The target is the bacterial large ribosomal subunit protein uL29: MKEIKDLNLKELKKLNDLDEKALKAELSTSAKNLYVLSMKKEVGELKQTHLIKALRRYIAQVKTVANSKGLNIG

The starting binder is a 119-residue nanobody: QVQLQESGGGLVQAGGSLRLSCAASGSLSSDDILGWYRQAPGKLRELVAAIINDDNLLYADSVKGRFTISRDNAKNTVYLQMNSLKAEDTAVYYCNAFRRLRDGYHVYWGQGTQVTVSS

This is the structural model for those sequences.
């Protein structure tokens, strides 16, 4: 995982089309990726630290979309 | 603050089993990500297993099917069940907690427990 495209982030338009189950899956996948990258940075293996910031922004966006739909996905 | 203490390490024959425990002194949150890492001599510390949440577990490919991570919230403890142990599993095993606070991510490590697998 070396570039932002490797994260498979969805555009806002696509996120707005997702149901609760799909939004939960997106959040779960993104949380896993954030953990993996953050821990690689912790142990000195990560060079592309900007990926962590991109994931944080994306997770916030997923939560915002869920809130706009009245959903509680975590 | 969270303080982590590993136990259960030791010497075991190849093919054997060990169960590692990690007790937390301090409160763990259900949002904390708990994990086990290991470090063999001359190598970087590497992921063994982690609990992202109840439905989302990670395992290193080298331990899939042999190791199981679990947690007991009532005991404030995380476990690593290690079966079918191999010589390459010899390492110091570290417990880890990953916590998001408003000022960023905080990582907490235990002191480590030695696991030695003999032939």
């Amino acid at each position: 995982m070396k570039e932002i495209k490797d994260l498979n982030l969805k555009e806002l338009k696509k996120l707005n089309d997702l149901d609760e189950k799909a939004l939960k899956a997106e959040l779960s996948t993104s949380a896993k990726n954030l953990y993996v990258l953050s821990m690689k940075k912790e142990v000195g293996e990560l060079k592309q630290t900007h990926l962590i910031k991109a994931l944080r922004r994306y997770i916030a966006q997923v939560k915002t979309v869920a809130n706009s739909k009245g959903l509680n996905i975590g | 603050q969270v303080q982590l203490q590993e136990s259960g390490g030791g010497l075991v024959q190849a093919g054997g089993s060990l169960r590692l425990s990690c007790a937390a002194s301090g409160s763990l949150s259900s949002d904390d990500i708990l994990g086990w890492y290991r470090q063999a001599p001359g190598k970087l510390r590497e992921l063994v297993a982690a609990i992202i949440n109840d439905d989302n577990l990670l395992y290193a490919d080298s331990v899939k099917g042999r190791f199981t991570i679990s947690r007991d919230n009532a005991k404030n403890t995380v476990y690593l069940q290690m079966n079918s142990l191999k010589a390459e599993d010899t390492a110091v095993y570290y417990c880890n907690a990953f916590r998001r606070l408003r000022d960023g991510y905080h990582v907490y490590w235990g002191q480590g427990t030695q696991v030695t697998v003999s032939s």

The site is mostly helical. Target residues K24 to E42 present a hydrophobic patch of A31, L34, Y35 and M39 among polar side chains, and target R56, I59 and K63 add a largely basic flank. In the starting binder, I33, Y37, A50, I52, N96 and F98 gather around target Y35.

Numbering is sequential along each chain, with no antibody scheme, and residues are the binder's unless called the target's. Every binding call rests on a computed assessment of a predicted structure, so neither structures nor outcomes are measured. Each step mutates the best design so far, called the parent sequence.

## Step 1: I33V

The mutation modeled here is I33V in CDR1, and it appears to leave binding about the same. Valine is one carbon shorter but still rests against target Y35, suggesting that the extra carbon matters little. The parent sequence keeps I33.

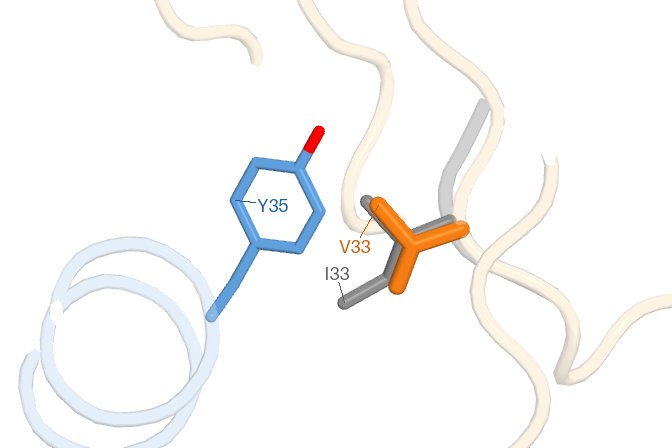
I33V beside target Y35, with the old side chain gray, the new one orange and the target's residues blue. Here and below, any dashes link polar atoms that lie close in one sampled model; the description keeps to bonds found in a majority of the models.

## Step 2: Y105Q and V107I

The predicted binding call for Y105Q and V107I, both in CDR3, is a gain. Y105 lies against target L34 and R56, whereas glutamine hydrogen-bonds to that arginine, plausibly a better match for its charged tip. I107 keeps valine's contacts with target M39 and E42, although N96 loses its hydrogen bond to target Y35. Both mutations carry forward, with their contributions unseparated.

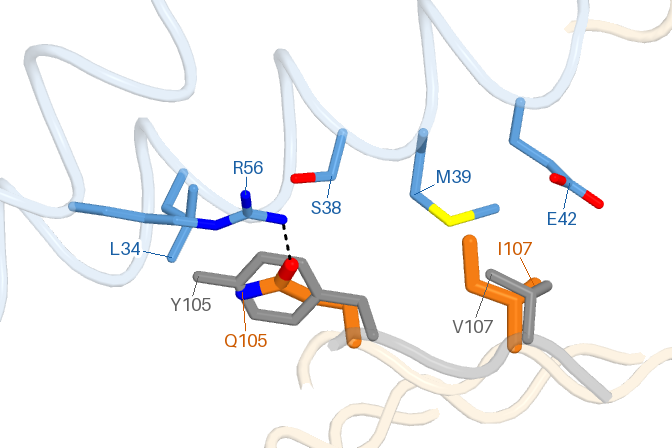
V107I and Y105Q with target L34, S38, M39, E42 and R56.

## Step 3: N53T, F98L and R100L

Once N53T in CDR2 and F98L and R100L in CDR3 are introduced, the nanobody is predicted to bind more tightly. T53 settles against target S28, which asparagine only grazes. L98 keeps target Y35 and M39 while trading target S38 for L34. L100 extends its reach from target L34 to R56 and I59.

Replacing arginine with leucine may relieve repulsion near target R56 while covering hydrophobic surface, though no mutation is isolated here. All three enter the parent sequence.

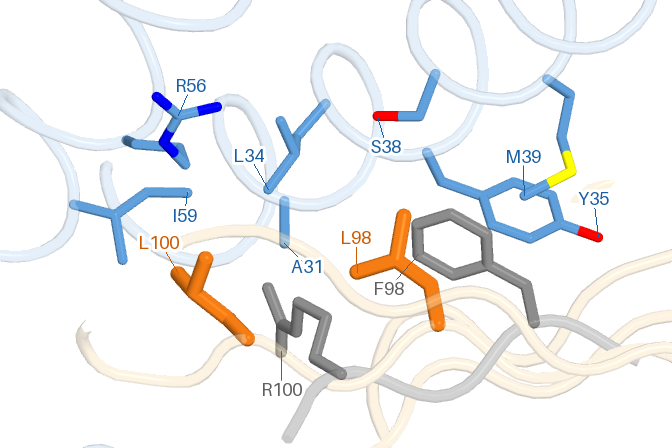
F98L and R100L with target L34, Y35, M39, R56 and I59.

## Step 4: I52L, T53G, L98Y and I107A

Together, I52L and T53G in CDR2 and L98Y and I107A in CDR3 sharply reduce predicted affinity. No reliable pose emerges, so the new contacts are unknown. In the parent sequence, I52, L98 and I107 cover the patch around target Y35 and M39, and T53 meets target S28. Reshaping so much packing probably spoils the fit, and the variant is dropped.

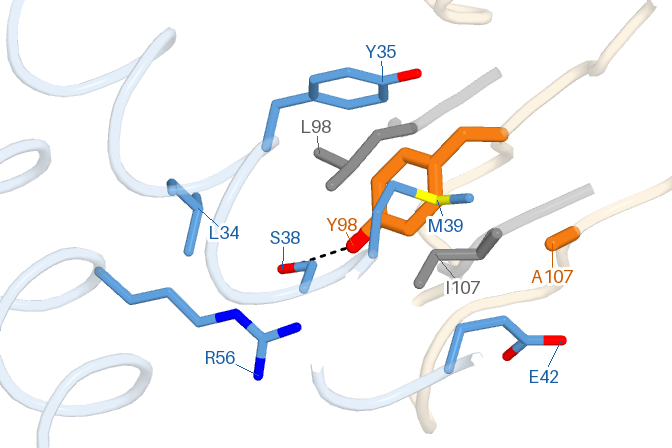
L98Y and I107A with target L34, Y35, S38, M39 and E42.

## Step 5: G104I

When you put G104I into CDR3, predicted affinity rises. Glycine only brushes target R56, and isoleucine makes no consistent target contact. Its neighbors change instead: the D103 backbone hydrogen-bonds to target R56, and Q105 moves its hydrogen bond to target S38. The benefit may therefore be indirect, through the shape of the loop. I104 is kept.

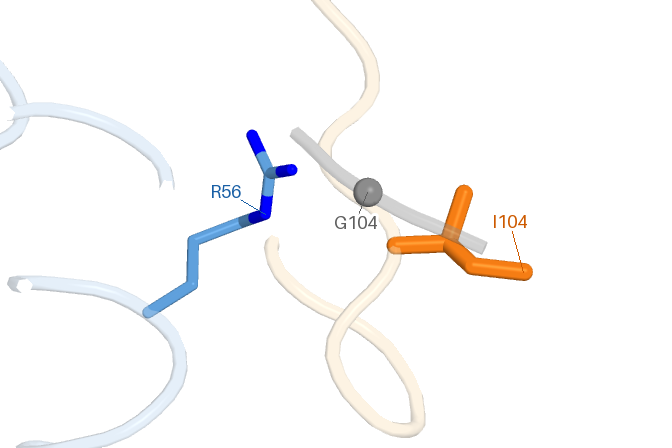
G104I near target R56.

## Step 6: L58V

Following L58V in CDR2, the binder is predicted to bind more weakly. Leucine skims target K32 and V36, while valine packs against that lysine. Elsewhere, W109 loses its packing with target E42. These contacts do not clearly explain the loss. L58 stays.

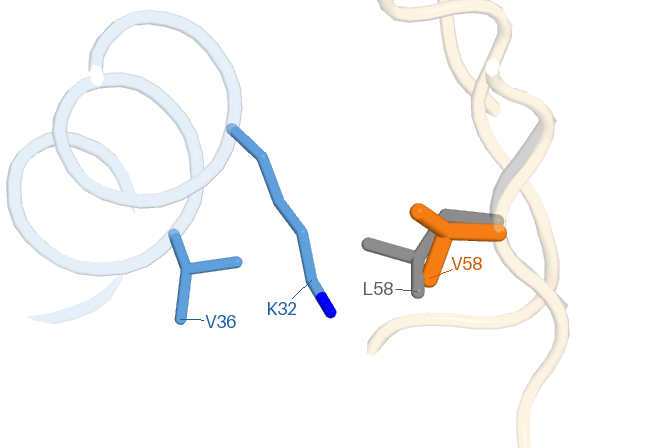
L58V beside target K32 and V36.

## Step 7: D31N, G35M and D103L

Modeled next are D31N and G35M in CDR1 with D103L in CDR3, and they appear to impair binding severely, leaving no dependable pose. In the parent sequence, D31 and G35 only graze target G74 and Y35 respectively, and D103 bonds to target R56 through its backbone. Methionine may crowd target Y35, but this step cannot assign blame. None is retained.

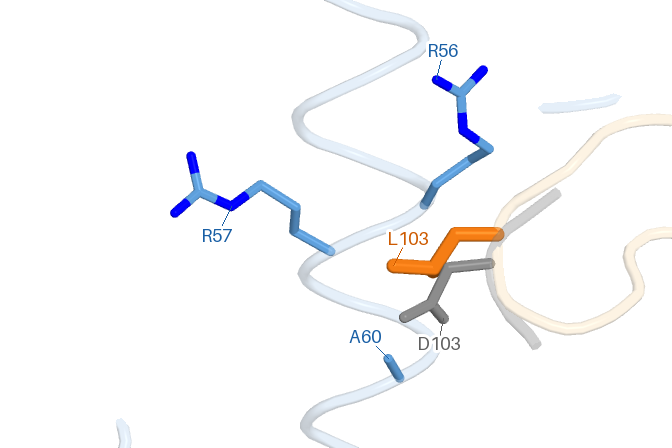
D103L laid onto the parent's pose, with target R56, R57 and A60.

## Step 8: G35L

The computed call for G35L alone is a large loss, and the binder can no longer be placed with confidence. G35 sits at the edge of contact with target Y35. Having no side chain, it probably leaves room for the ring to nestle among the surrounding binder residues, room that leucine would fill. Glycine stays.

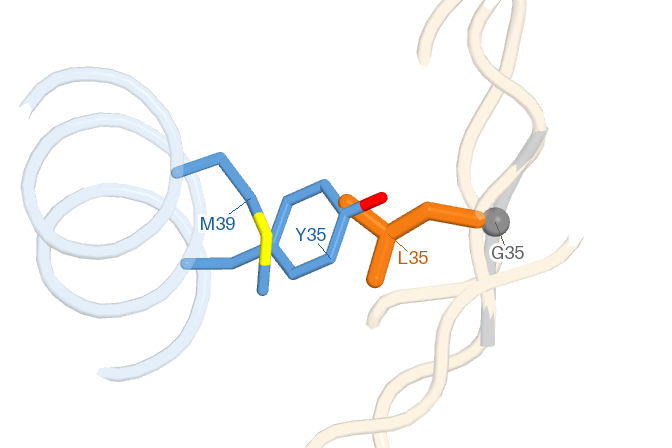
G35L laid onto the parent's pose, with target Y35 and M39.

## Step 9: D31Y, I52D and Q105D

Once D31Y, I52D and Q105D are introduced, one in each CDR, the nanobody becomes a far weaker predicted binder with no clear pose. D31 has little contact to lose, but I52 covers target A31, K32 and Y35, and Q105 engages target S38 and R56. Burying aspartate in place of I52 is likely costly, since a charge must shed water. The parent sequence stands.

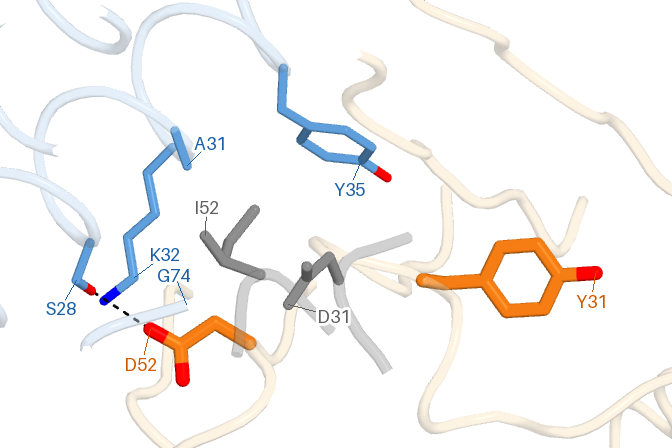
I52D and D31Y with target A31, K32, Y35 and G74.

## Step 10: D31L, I52V and Q105D

At the same positions, D31L, I52V and Q105D greatly reduce modeled affinity, again without a trustworthy pose. Valine may underfill the space beside target Y35. Aspartate could attract target R56, but it is shorter than glutamine and cannot donate a side-chain hydrogen bond. Neither explanation is tested alone, and the mutations are discarded.

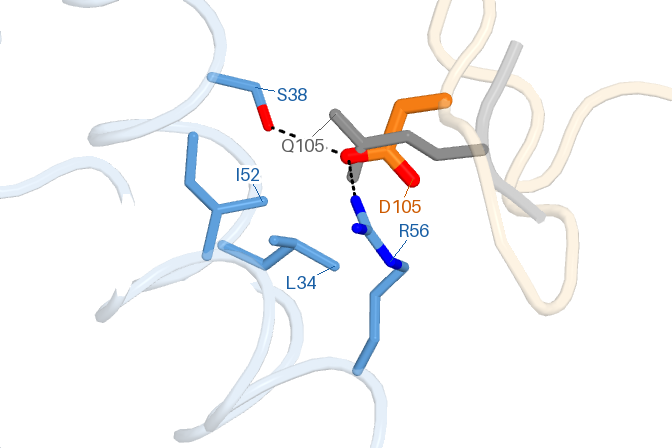
Q105D with the target's L34, S38, I52 and R56.

## Step 11: S29L, N56Y, D103L and I104G

When you put in S29L (CDR1), N56Y (CDR2), and D103L and I104G (CDR3), predicted affinity rises. Y56 exchanges asparagine's hydrogen bond to target S28 for packing against target S28 and K32, and an aromatic ring suits lysine's long hydrocarbon stem. L29 and L103 make no lasting contact, the backbone bond from position 103 to target R56 disappears, and G104 just brushes that arginine.

Elsewhere, D31 and D55 gain salt bridges to target K63 and K24 respectively. The gain belongs to the four mutations as a group, and all carry forward.

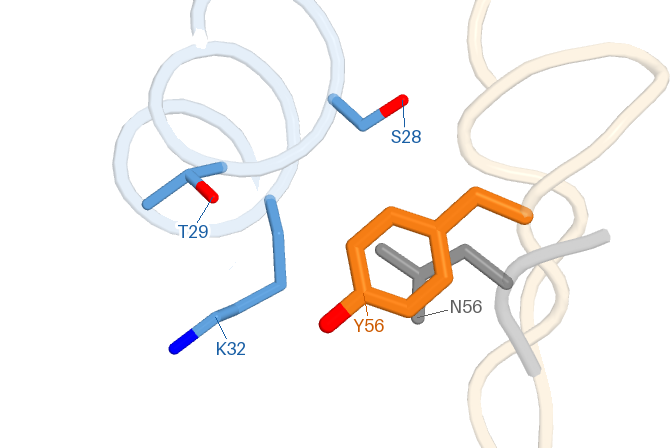
N56Y with target S28, T29 and K32.

## Step 12: I52D, L100W and G104Q

Following I52D in CDR2 and L100W and G104Q in CDR3, binding is predicted to be far weaker, and the pose is uncertain. Aspartate again replaces hydrophobic packing beside target Y35. Tryptophan may also be too bulky where L100 meets target L34 and R56, with glutamine adding a side chain nearby. The parent sequence is unchanged.

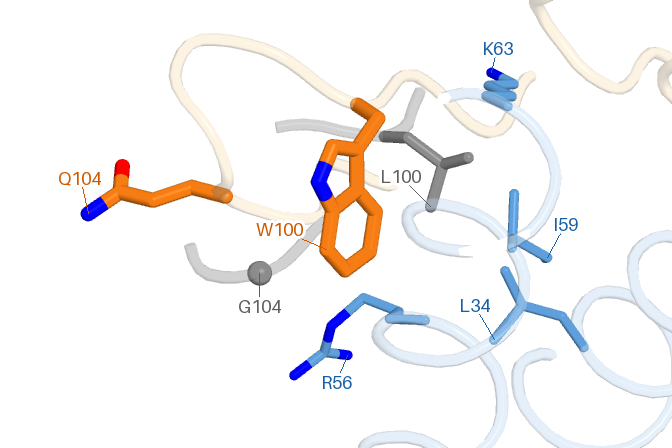
L100W and G104Q laid onto the parent's pose, with target L34, R56, I59 and K63.

## Step 13: D31Q, G35K and I52L

This model combines D31Q and G35K in CDR1 with I52L in CDR2, and binding appears badly impaired, with no credible pose. Glutamine lacks the charge for D31's salt bridge to target K63, while the other two mutations alter the surroundings of target Y35. Crowding by lysine would agree with the G35L result. Nothing carries forward.

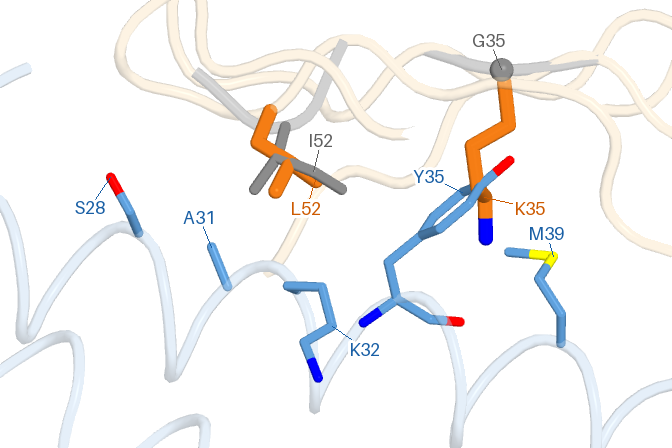
I52L and G35K laid onto the parent's pose, with target A31, K32, Y35 and M39.

## Step 14: L34F, N96T and L100R

The predicted call for the binder's L34F (CDR1) with N96T and L100R (CDR3) is a large loss. F34 makes no regular target contact, and T96 gives up asparagine's hydrogen bond to target Y35 and most of its packing there. R100 hydrogen-bonds to target S38 and the backbone of target L34, but brings positive charge close to target R56. Repulsion, looser packing and the loss of D31's salt bridge may outweigh the new bonds. The variant is dropped.

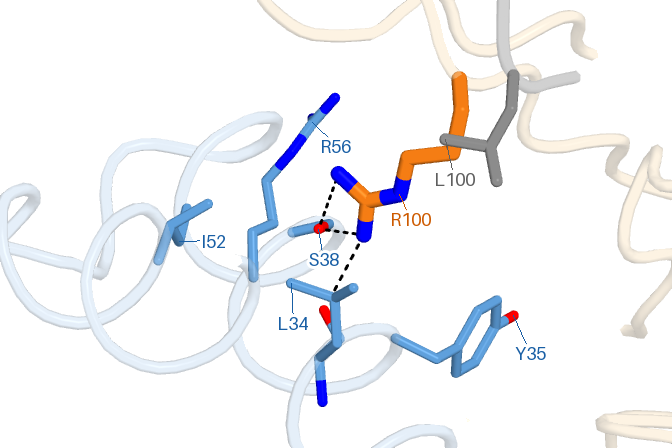
L100R with target L34, S38 and R56, the parent binder laid onto the new pose.

## Step 15: L29S, L98F, Q105Y and I107V

Once L29S, L98F, Q105Y and I107V restore four starting residues, the nanobody is expected to bind far more weakly, and its placement is unreliable. L29 has no stable contact, whereas the three CDR3 residues span target L34, Y35, S38, M39, E42 and R56. Their combined fit probably matters most, in line with steps 2 and 3. The reversions are rejected.

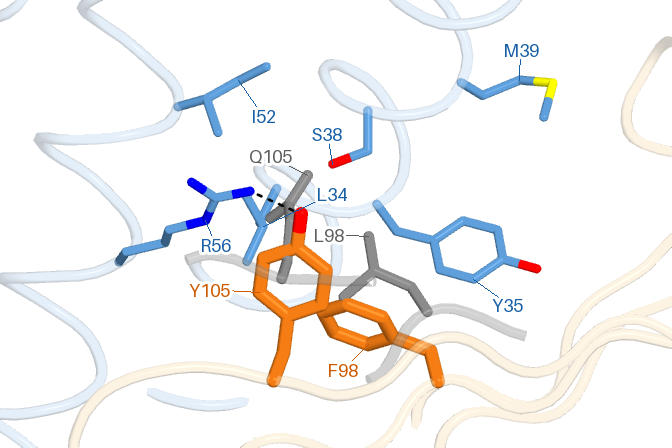
L98F and Q105Y with target L34, Y35, S38, M39 and R56.

## Step 16: I33R and Y56D

In the modeled complex, I33R in CDR1 with Y56D in CDR2 strongly reduces affinity. R33 keeps isoleucine's contact with target Y35 but loses target A31. D56 replaces aromatic packing with a hydrogen bond to target S28 and a salt bridge to target K32, while D55 loses its bridge to target K24. The new polar bonds, which compete with water, may not repay what is lost. Neither mutation is kept.

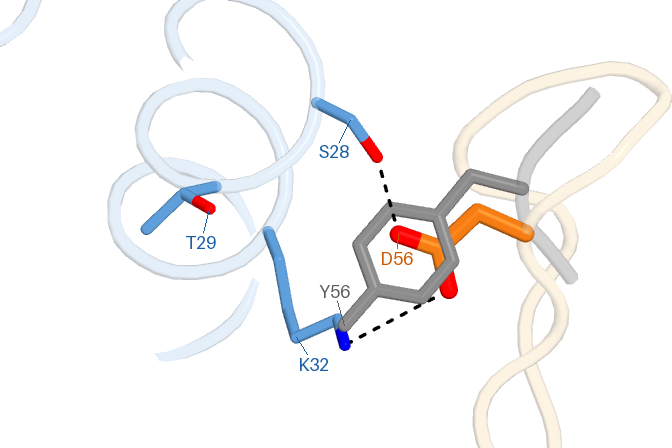
Y56D with target S28, T29 and K32.

## Step 17: G104I

When you put G104I back into CDR3, predicted affinity roughly holds. Isoleucine again finds no steady partner. L103 gains packing with target R56 and L100 trades target L34 for I59, but D55 loses its salt bridge, so the changes may cancel. The benefit in step 5 seems to depend on the surrounding sequence. G104 remains.

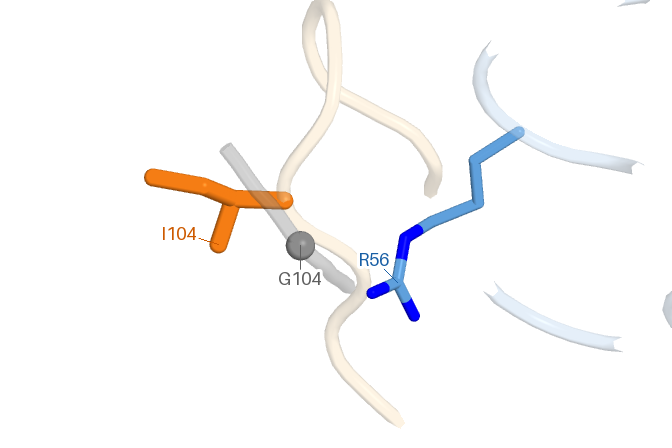
G104I beside target R56.

## Step 18: I52L

Following I52L alone in CDR2, the binder is predicted to bind much more weakly, with no convincing pose. Leucine matches isoleucine in size and is similarly hydrophobic, but it branches one carbon farther from the backbone. The surface formed by target A31, K32 and Y35 therefore seems to select for shape. I52 stays.

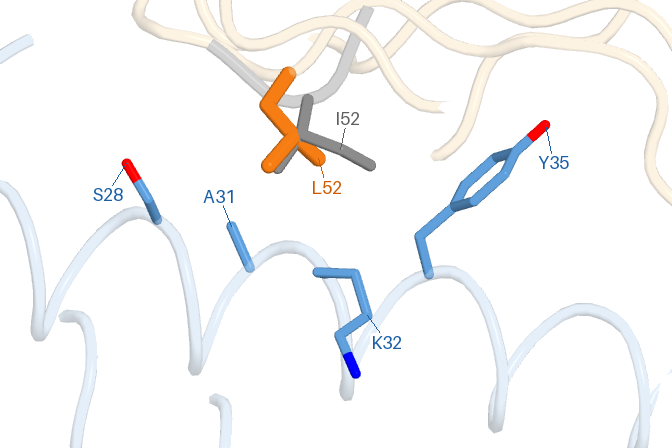
I52L laid onto the parent's pose, with target S28, A31, K32 and Y35.

## Step 19: I52L, L58A and L98V

Modeled here are I52L and L58A in CDR2 with L98V in CDR3, and they appear to impair binding heavily, leaving the pose unresolved. The shorter side chains could weaken L58's packing against target K32 and L98's against target L34, Y35 and M39. However, I52L alone produces a large predicted loss, so their effects cannot be read. The parent sequence is retained.

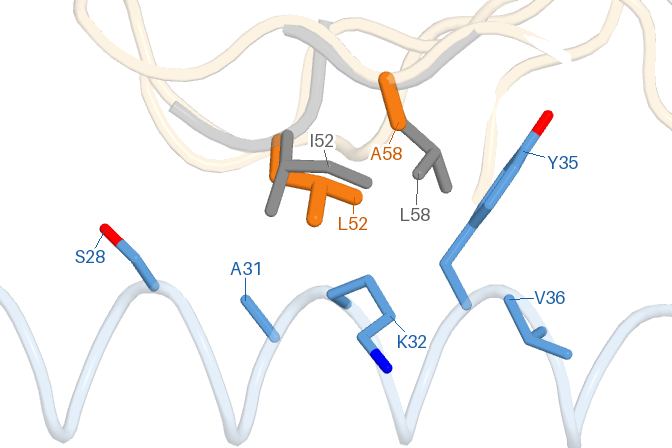
I52L and L58A laid onto the parent's pose, with target A31, K32, Y35 and V36.

## What the target asks of a binder

The best design comes from step 11 and is predicted to bind far better than the start, with a confidently modeled interface: QVQLQESGGGLVQAGGSLRLSCAASGSLLSDDILGWYRQAPGKLRELVAAIITDDYLLYADSVKGRFTISRDNAKNTVYLQMNSLKAEDTAVYYCNALRLLRLGQHIYWGQGTQVTVSS

It carries S29L, N53T, N56Y, F98L, R100L, D103L, Y105Q and V107I.

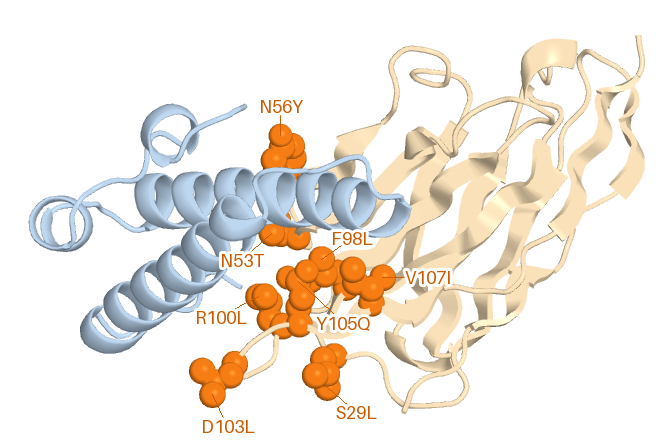
The final complex, with the target pale blue, the binder pale orange and side chains that differ from the start as orange spheres.

The predictions favor a closely fitted, mostly hydrophobic pocket around target Y35, built from I33, Y37, A50, I52 and L98, with a hydrogen bond from N96. The firmest evidence, from single mutations, is for isoleucine at binder position 52 and glycine at 35. Position 33 tolerates valine, while 58 prefers leucine to valine.

Around this core, the support comes from grouped mutations. These favor tyrosine at binder position 56 against target S28 and K32, leucines at 98 and 100 over target L34, glutamine at 105 bonding to target S38 and R56, and isoleucine at 107 against target M39. At the rim, acidic D31 and D55 pair with target K63 and K24, and framework W109 hydrogen-bonds to target E42.

The predictions argue against bulk at binder position 35 and even a conservative swap at 52. More tentatively, they disfavor positive charge near target R56 and charged side chains in place of hydrophobic packing, even when these add hydrogen bonds or a salt bridge.